Side chains at the interface of a minibinder and a fungal velvet domain

The target is a velvet domain-containing protein from the fungal family Mortierellaceae, and the sequence shown may be just one domain of it.

Target sequence: MTNSYDHPGRTYELSMEQDPIHARMCGFGEKDRRPIDPPPIVRLTVREADGTPVDLNIPGSVNVSRCMVMADIYSADQQTPCALVANPSTTTQVPAAASAVQTIGDSTMSVLNLAVPTPVASRNLTGSTGASGDLLRDLAGNLGIFFAFPDLSVRTEGTYTLKFSFTMLPEPPMMTSSVYATIFSQPFEIYPAKRFPGMNKSTALSKKLFDQGVRIPLRKETRVGRAKQLVQTEIDPDEEGEKDED

The binding site combines a patch of beta strands, a short stretch of helix and several loops, one of them rich in proline and methionine. The binder is a minibinder of 70 residues with three helices.

Starting binder sequence: MSPAEREYLAYIYRLRANARAALAAEPGNLDIQRRLAIHELSVKHFKRYIARAAREGTPNDESFLQFLYF

The structures and all effects on binding described here come from a structure prediction model, so they are presumably sensible estimates but are not measurements.

At the start, binder Y8, Y11 and L15 on the first helix lie against the target loop from P170 to M175. The second helix crosses the strands, where binder A37, I38, L41 and H45 meet a surface that includes target M68, M70, G130, S132 and T167. On the third helix, binder F67, L68 and Y69 reach target residues including Y5, N63 and S65. Each candidate is made from the running best, initially this design, and compared with it.

1. What does Q33R do on the binder's second helix? It leaves predicted affinity about the same. Neither glutamine nor arginine keeps a stable contact with the target, so the added positive charge apparently has no partner. The starting design remains the running best.

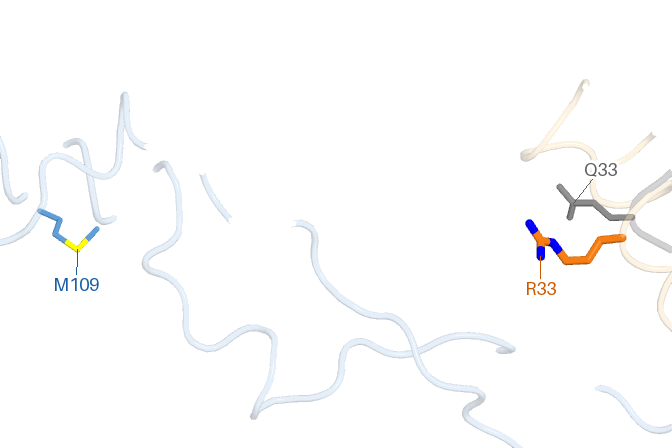
Binder Q33R near target M109, with the old side chain in gray, the new one in orange and the target in blue. In every panel, a dashed line is a polar contact in that particular model; a bond that most other predictions lack is treated as absent in the text.

2. How does R34L fare, one position along? It is expected to help, and becomes the running best. The arginine only grazes target D106 and S107, while leucine brushes target M70 and V179. Elsewhere, binder Y69 loses its contact with target Y5. The new contacts are light, but a nonpolar side chain plausibly suits those nonpolar neighbors better than a charged one.

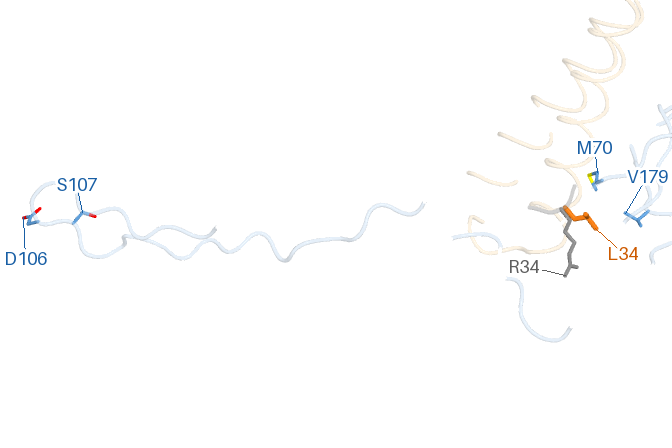
Binder R34L with target M70, D106, S107 and V179.

3. What happens when L34F puts a ring at that position? Predicted affinity is much lower, and leucine stays. The light contact with target M70 and V179 gives way to a complex that cannot be modelled with confidence. Being nonpolar seems insufficient here, perhaps because the rigid ring needs more room than leucine.

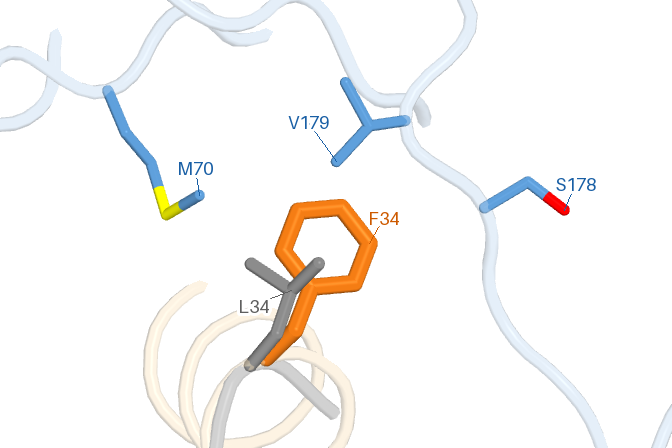
Binder L34F laid onto the earlier pose, with target M70, S178 and V179.

4. Does A37T, a turn further along the helix, change the prediction? It is expected to hurt badly and is dropped. Alanine rests against target M70, whereas the threonine variant has no reliable placement. Threonine adds bulk and a hydroxyl close to the backbone, which may crowd a tight approach to the methionine.

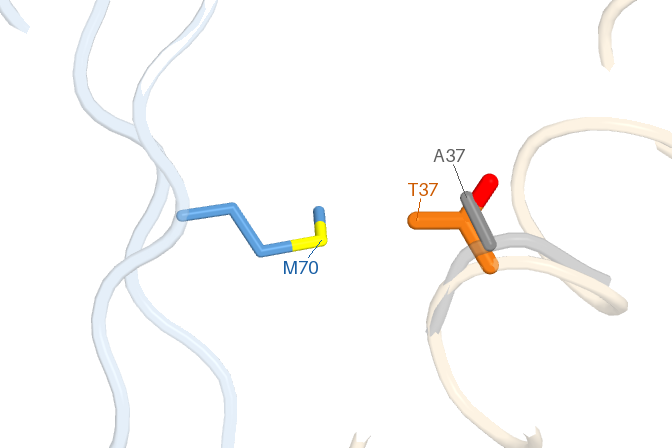
Binder A37T laid onto the earlier pose, with target M70.

5. And what of the purely nonpolar A37L? Predicted affinity is again far lower. Leucine still contacts target M70, as alanine does, but the binder shifts on the target. Since a polar and a nonpolar replacement both fare poorly, size is the likely problem. Alanine is kept.

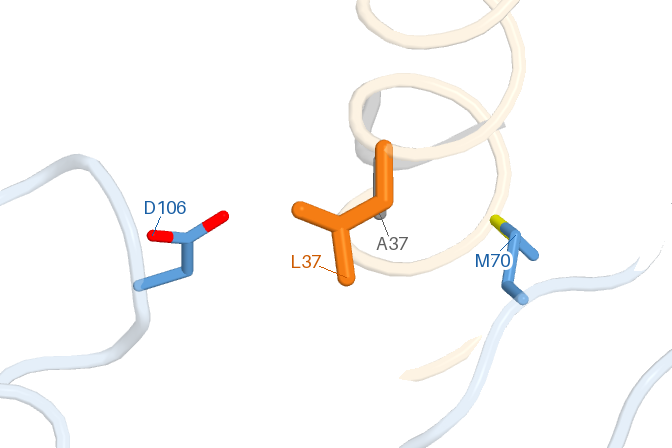
Binder A37L with target M70 and D106.

6. How does the neighboring replacement I38T compare? It makes little predicted difference. Isoleucine lies against target T167 and S177. Threonine keeps the first contact, touches target M70 and forms a hydrogen bond to target S177. That bond may offset the smaller nonpolar surface, and the running best retains isoleucine.

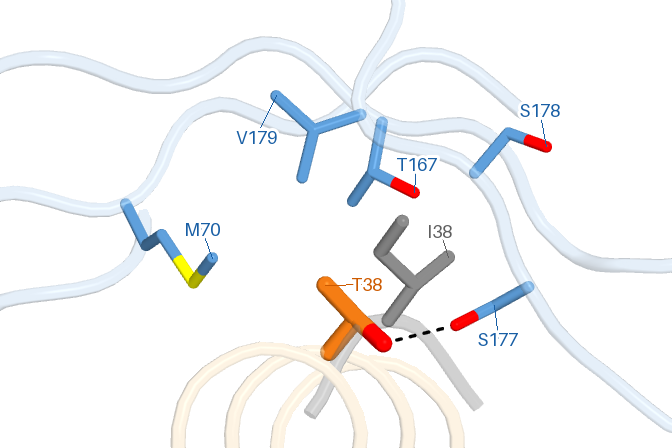
Binder I38T with target M70, T167, S177 and V179.

7. What follows when S42E places an acid on the second helix? Predicted affinity falls steeply, so serine stays. Serine sits just within reach of target M68, L169 and P170, and with glutamate no dependable arrangement emerges. A longer, charged side chain would probably have to shed water among these nonpolar residues with nothing to balance its charge.

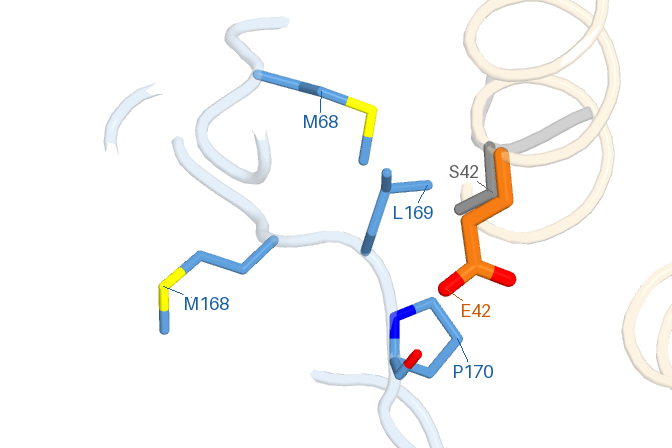
Binder S42E laid onto the earlier pose, with target M68, M168, L169 and P170.

8. What is the effect of L41P+L68D, on the second and third helices? The pair is expected to hurt greatly, and neither is kept. Beforehand, binder L41 covers target M68 and G130, while binder L68 leans on target R66 and hydrogen bonds through its backbone to target N63. Afterward, the binder's position is uncertain. Proline can disrupt a helix and aspartate removes nonpolar surface, but their effects cannot be separated here.

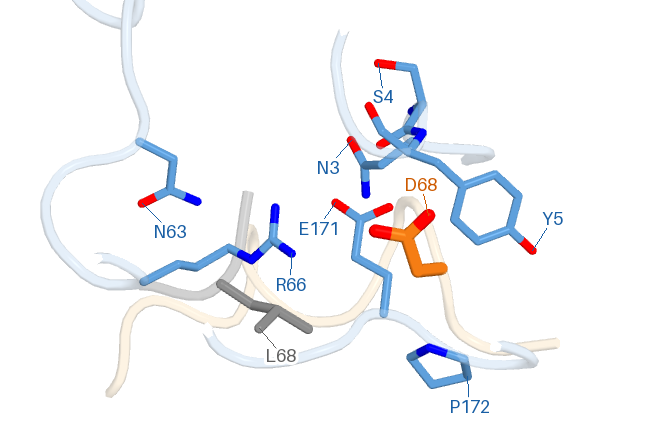
Binder L68D laid onto the earlier pose, with target residues including Y5, N63 and R66.

9. Where does L41F leave the design? Predicted affinity is higher, and this replacement joins R34L in the running best. Phenylalanine keeps leucine's contacts with target M68 and G130 and adds target M70 and A131. Glycine and alanine take up little space, so they probably leave a shallow shelf for a flat ring beside the methionines. Binder L30, L34 and Y69 also gain contacts with target P81, M70 and Y5, respectively. In exchange, binder I12 leaves target P170, and binder H45 loses its hydrogen bond to target S132.

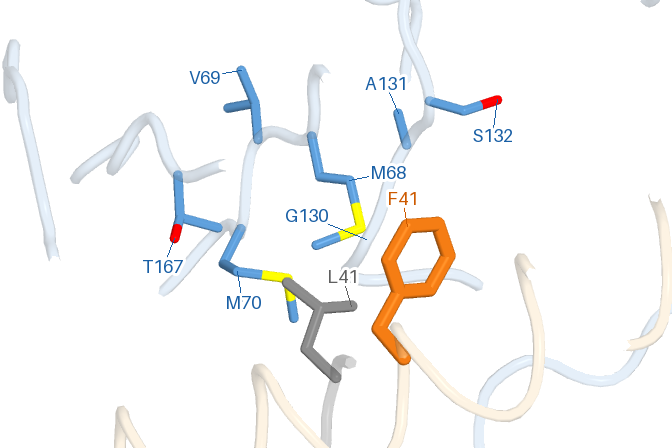
Binder L41F with target residues including M68, M70, G130 and A131.

10. Does it matter if F41Y adds a hydroxyl to the ring? Predicted affinity is essentially unchanged. Tyrosine covers the same patch and hydrogen bonds to both the backbone and side chain of target S132, while binder H45 trades its packing against that serine for a hydrogen bond. Such bonds replace bonds to water, which may explain the lack of net gain. Phenylalanine remains.

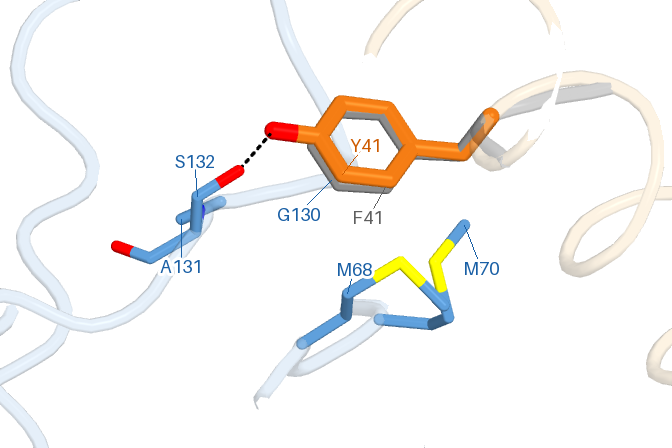
Binder F41Y with target M68, M70, G130, A131 and S132.

11. How does the binder respond to I38Y+L68Q? Its predicted affinity is far lower, and the pair is set aside. Where isoleucine meets target T167 and S177, tyrosine meets target M68, T167 and P170 and hydrogen bonds to the backbone of target M168. Glutamine holds neither of leucine's contacts, with target N63 and L169. The whole binder moves, and despite some new contacts along the second helix, binder L34 leaves target M70 and binder F67 leaves target S65 and L169. Either replacement, or both, could be responsible.

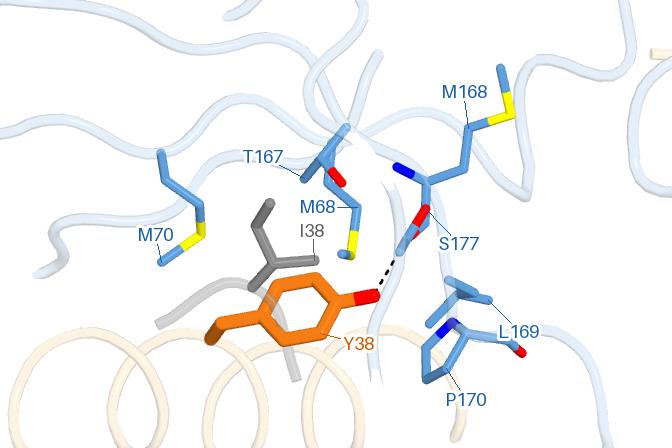
Binder I38Y with target residues including M68, T167, M168 and P170.

12. What about S42N, which introduces an uncharged amide? It is expected to hurt severely, and serine is retained. Asparagine turns serine's faint touch on target L169 into a firmer contact. However, binder H45, a turn away, loses its hydrogen bond to the backbone of target S65 and its packing against target M68 and S132. Taken with S42E, this suggests that larger polar side chains fit poorly here, charged or not.

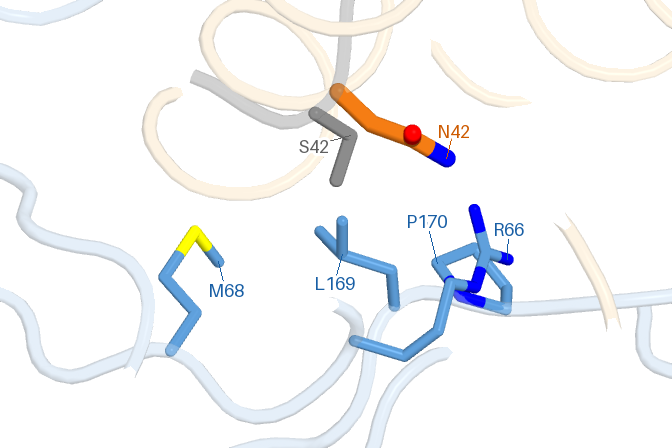
Binder S42N with target R66, M68, L169 and P170.

13. What does F70K do at the binder's C-terminus? The prediction hardly moves, so the running best stands. Phenylalanine skims target Y5, G60 and N63, and lysine skims only the latter two. This loop position seems too loosely engaged for the choice between ring and charge to matter.

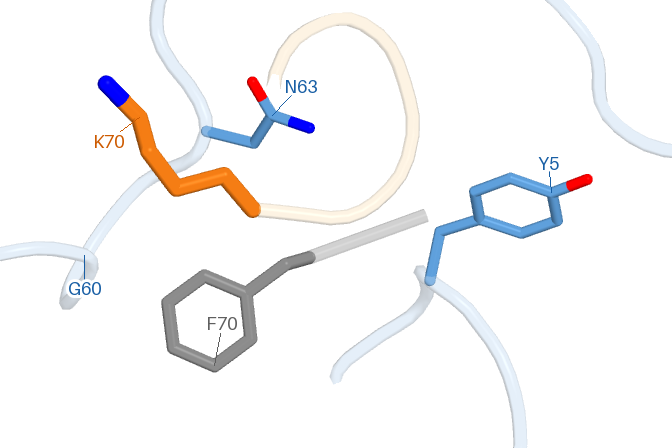
Binder F70K with target Y5, G60 and N63.

14. Back on the second helix, how does F41I fare? Predicted affinity drops sharply, and phenylalanine stays. Isoleucine reaches target M68 and M70 but gives up target G130 and A131. The binder also shifts, gaining some contacts while binder L30, L34 and F67 part from target P81, M70 and S65, respectively. A side chain branched near the backbone apparently cannot span the patch as a ring does.

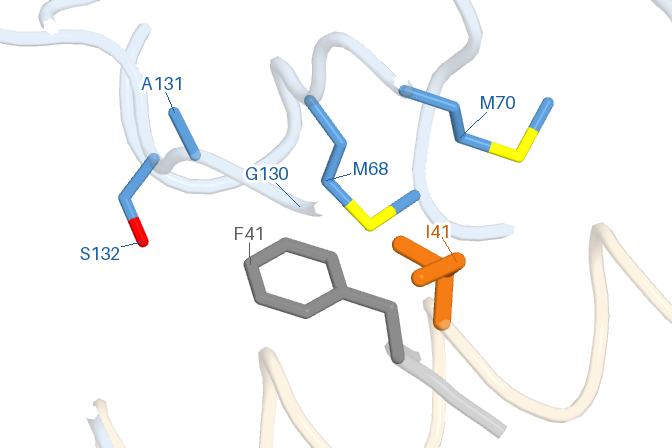
Binder F41I with target M68, M70, G130, A131 and S132.

15. What comes of shortening a side chain on that helix with R35S? It is expected to be roughly neutral and is not carried forward. Arginine makes only glancing contact with target T176 and S177, whereas serine hydrogen bonds to target S177. As with I38T, a new bond to this loop residue brings no clear predicted benefit.

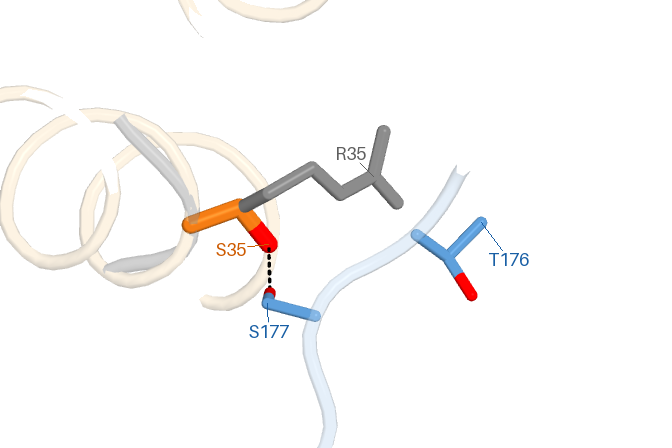
Binder R35S with target T176 and S177.

16. Does removing a hydroxyl from the third helix with Y69F have an effect? Predicted affinity stays about level. Tyrosine contacts target Y5 and E171, and phenylalanine keeps only target Y5. The hydroxyl and the contact with the glutamate thus appear dispensable, though the running best keeps its tyrosine.

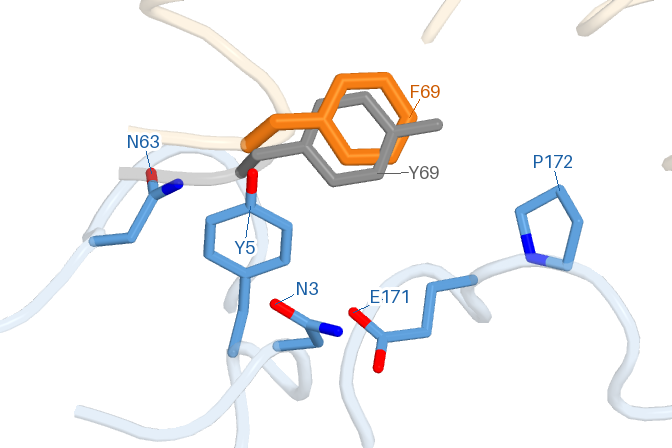
Binder Y69F with target residues including Y5 and E171.

17. What happens with F46V+F67W, on the second and third helices? Together they are expected to help, and both enter the running best. Binder F46 has no lasting target contact, but valine settles against target L169. Tryptophan preserves the packing of binder F67 against target S65 and L169 and adds a hydrogen bond to that serine, which phenylalanine's ring has no polar group to make. Binder I12 regains target P170, while binder H45 loses its packing against target S132. Closer packing and the new bond may both contribute, but neither replacement is tested alone.

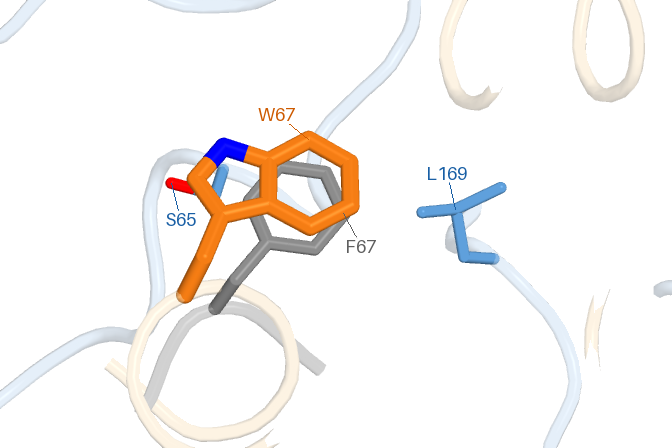
Binder F67W with target S65 and L169.

The best design overall carries R34L+L41F+F46V+F67W. Its predicted affinity is much higher than that of the start, and its interface is modelled with confidence.

Final binder sequence: MSPAEREYLAYIYRLRANARAALAAEPGNLDIQLRLAIHEFSVKHVKRYIARAAREGTPNDESFLQWLYF

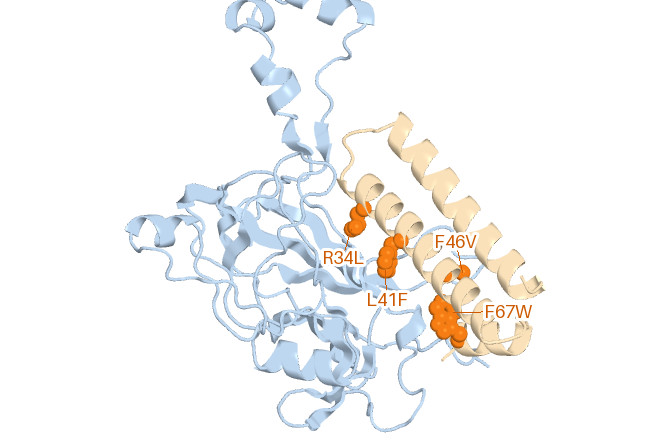
The final complex, with the target in pale blue, the binder in pale orange and side chains that differ from the start as orange spheres.

Against this target, the predictions favor nonpolar side chains sized to fit around target M68 and M70. Binder position 41 does best with a flat ring, phenylalanine or tyrosine, that extends over target G130 and A131. Position 34 favors leucine over arginine or phenylalanine, position 37 favors alanine and position 42 serine, while position 38 accepts isoleucine or threonine.

Around this center, the favored design has binder V46 and W67, supported only as a pair, against target L169. Binder H45 and W67 hydrogen bond to target S65, and the backbone of binder L68 bonds to target N63. Binder Y8, Y11, I12 and L15 hold the target's proline-rich loop in the model, although no candidate tests them.

The predictions are indifferent to the replacements tried at binder positions 33, 35, 69 and 70, and an extra hydrogen bond to target S132 or S177 is not in itself expected to help. They argue against added bulk at binder positions 37 and 42, phenylalanine at 34, isoleucine at 41, and the pairs L41P+L68D and I38Y+L68Q.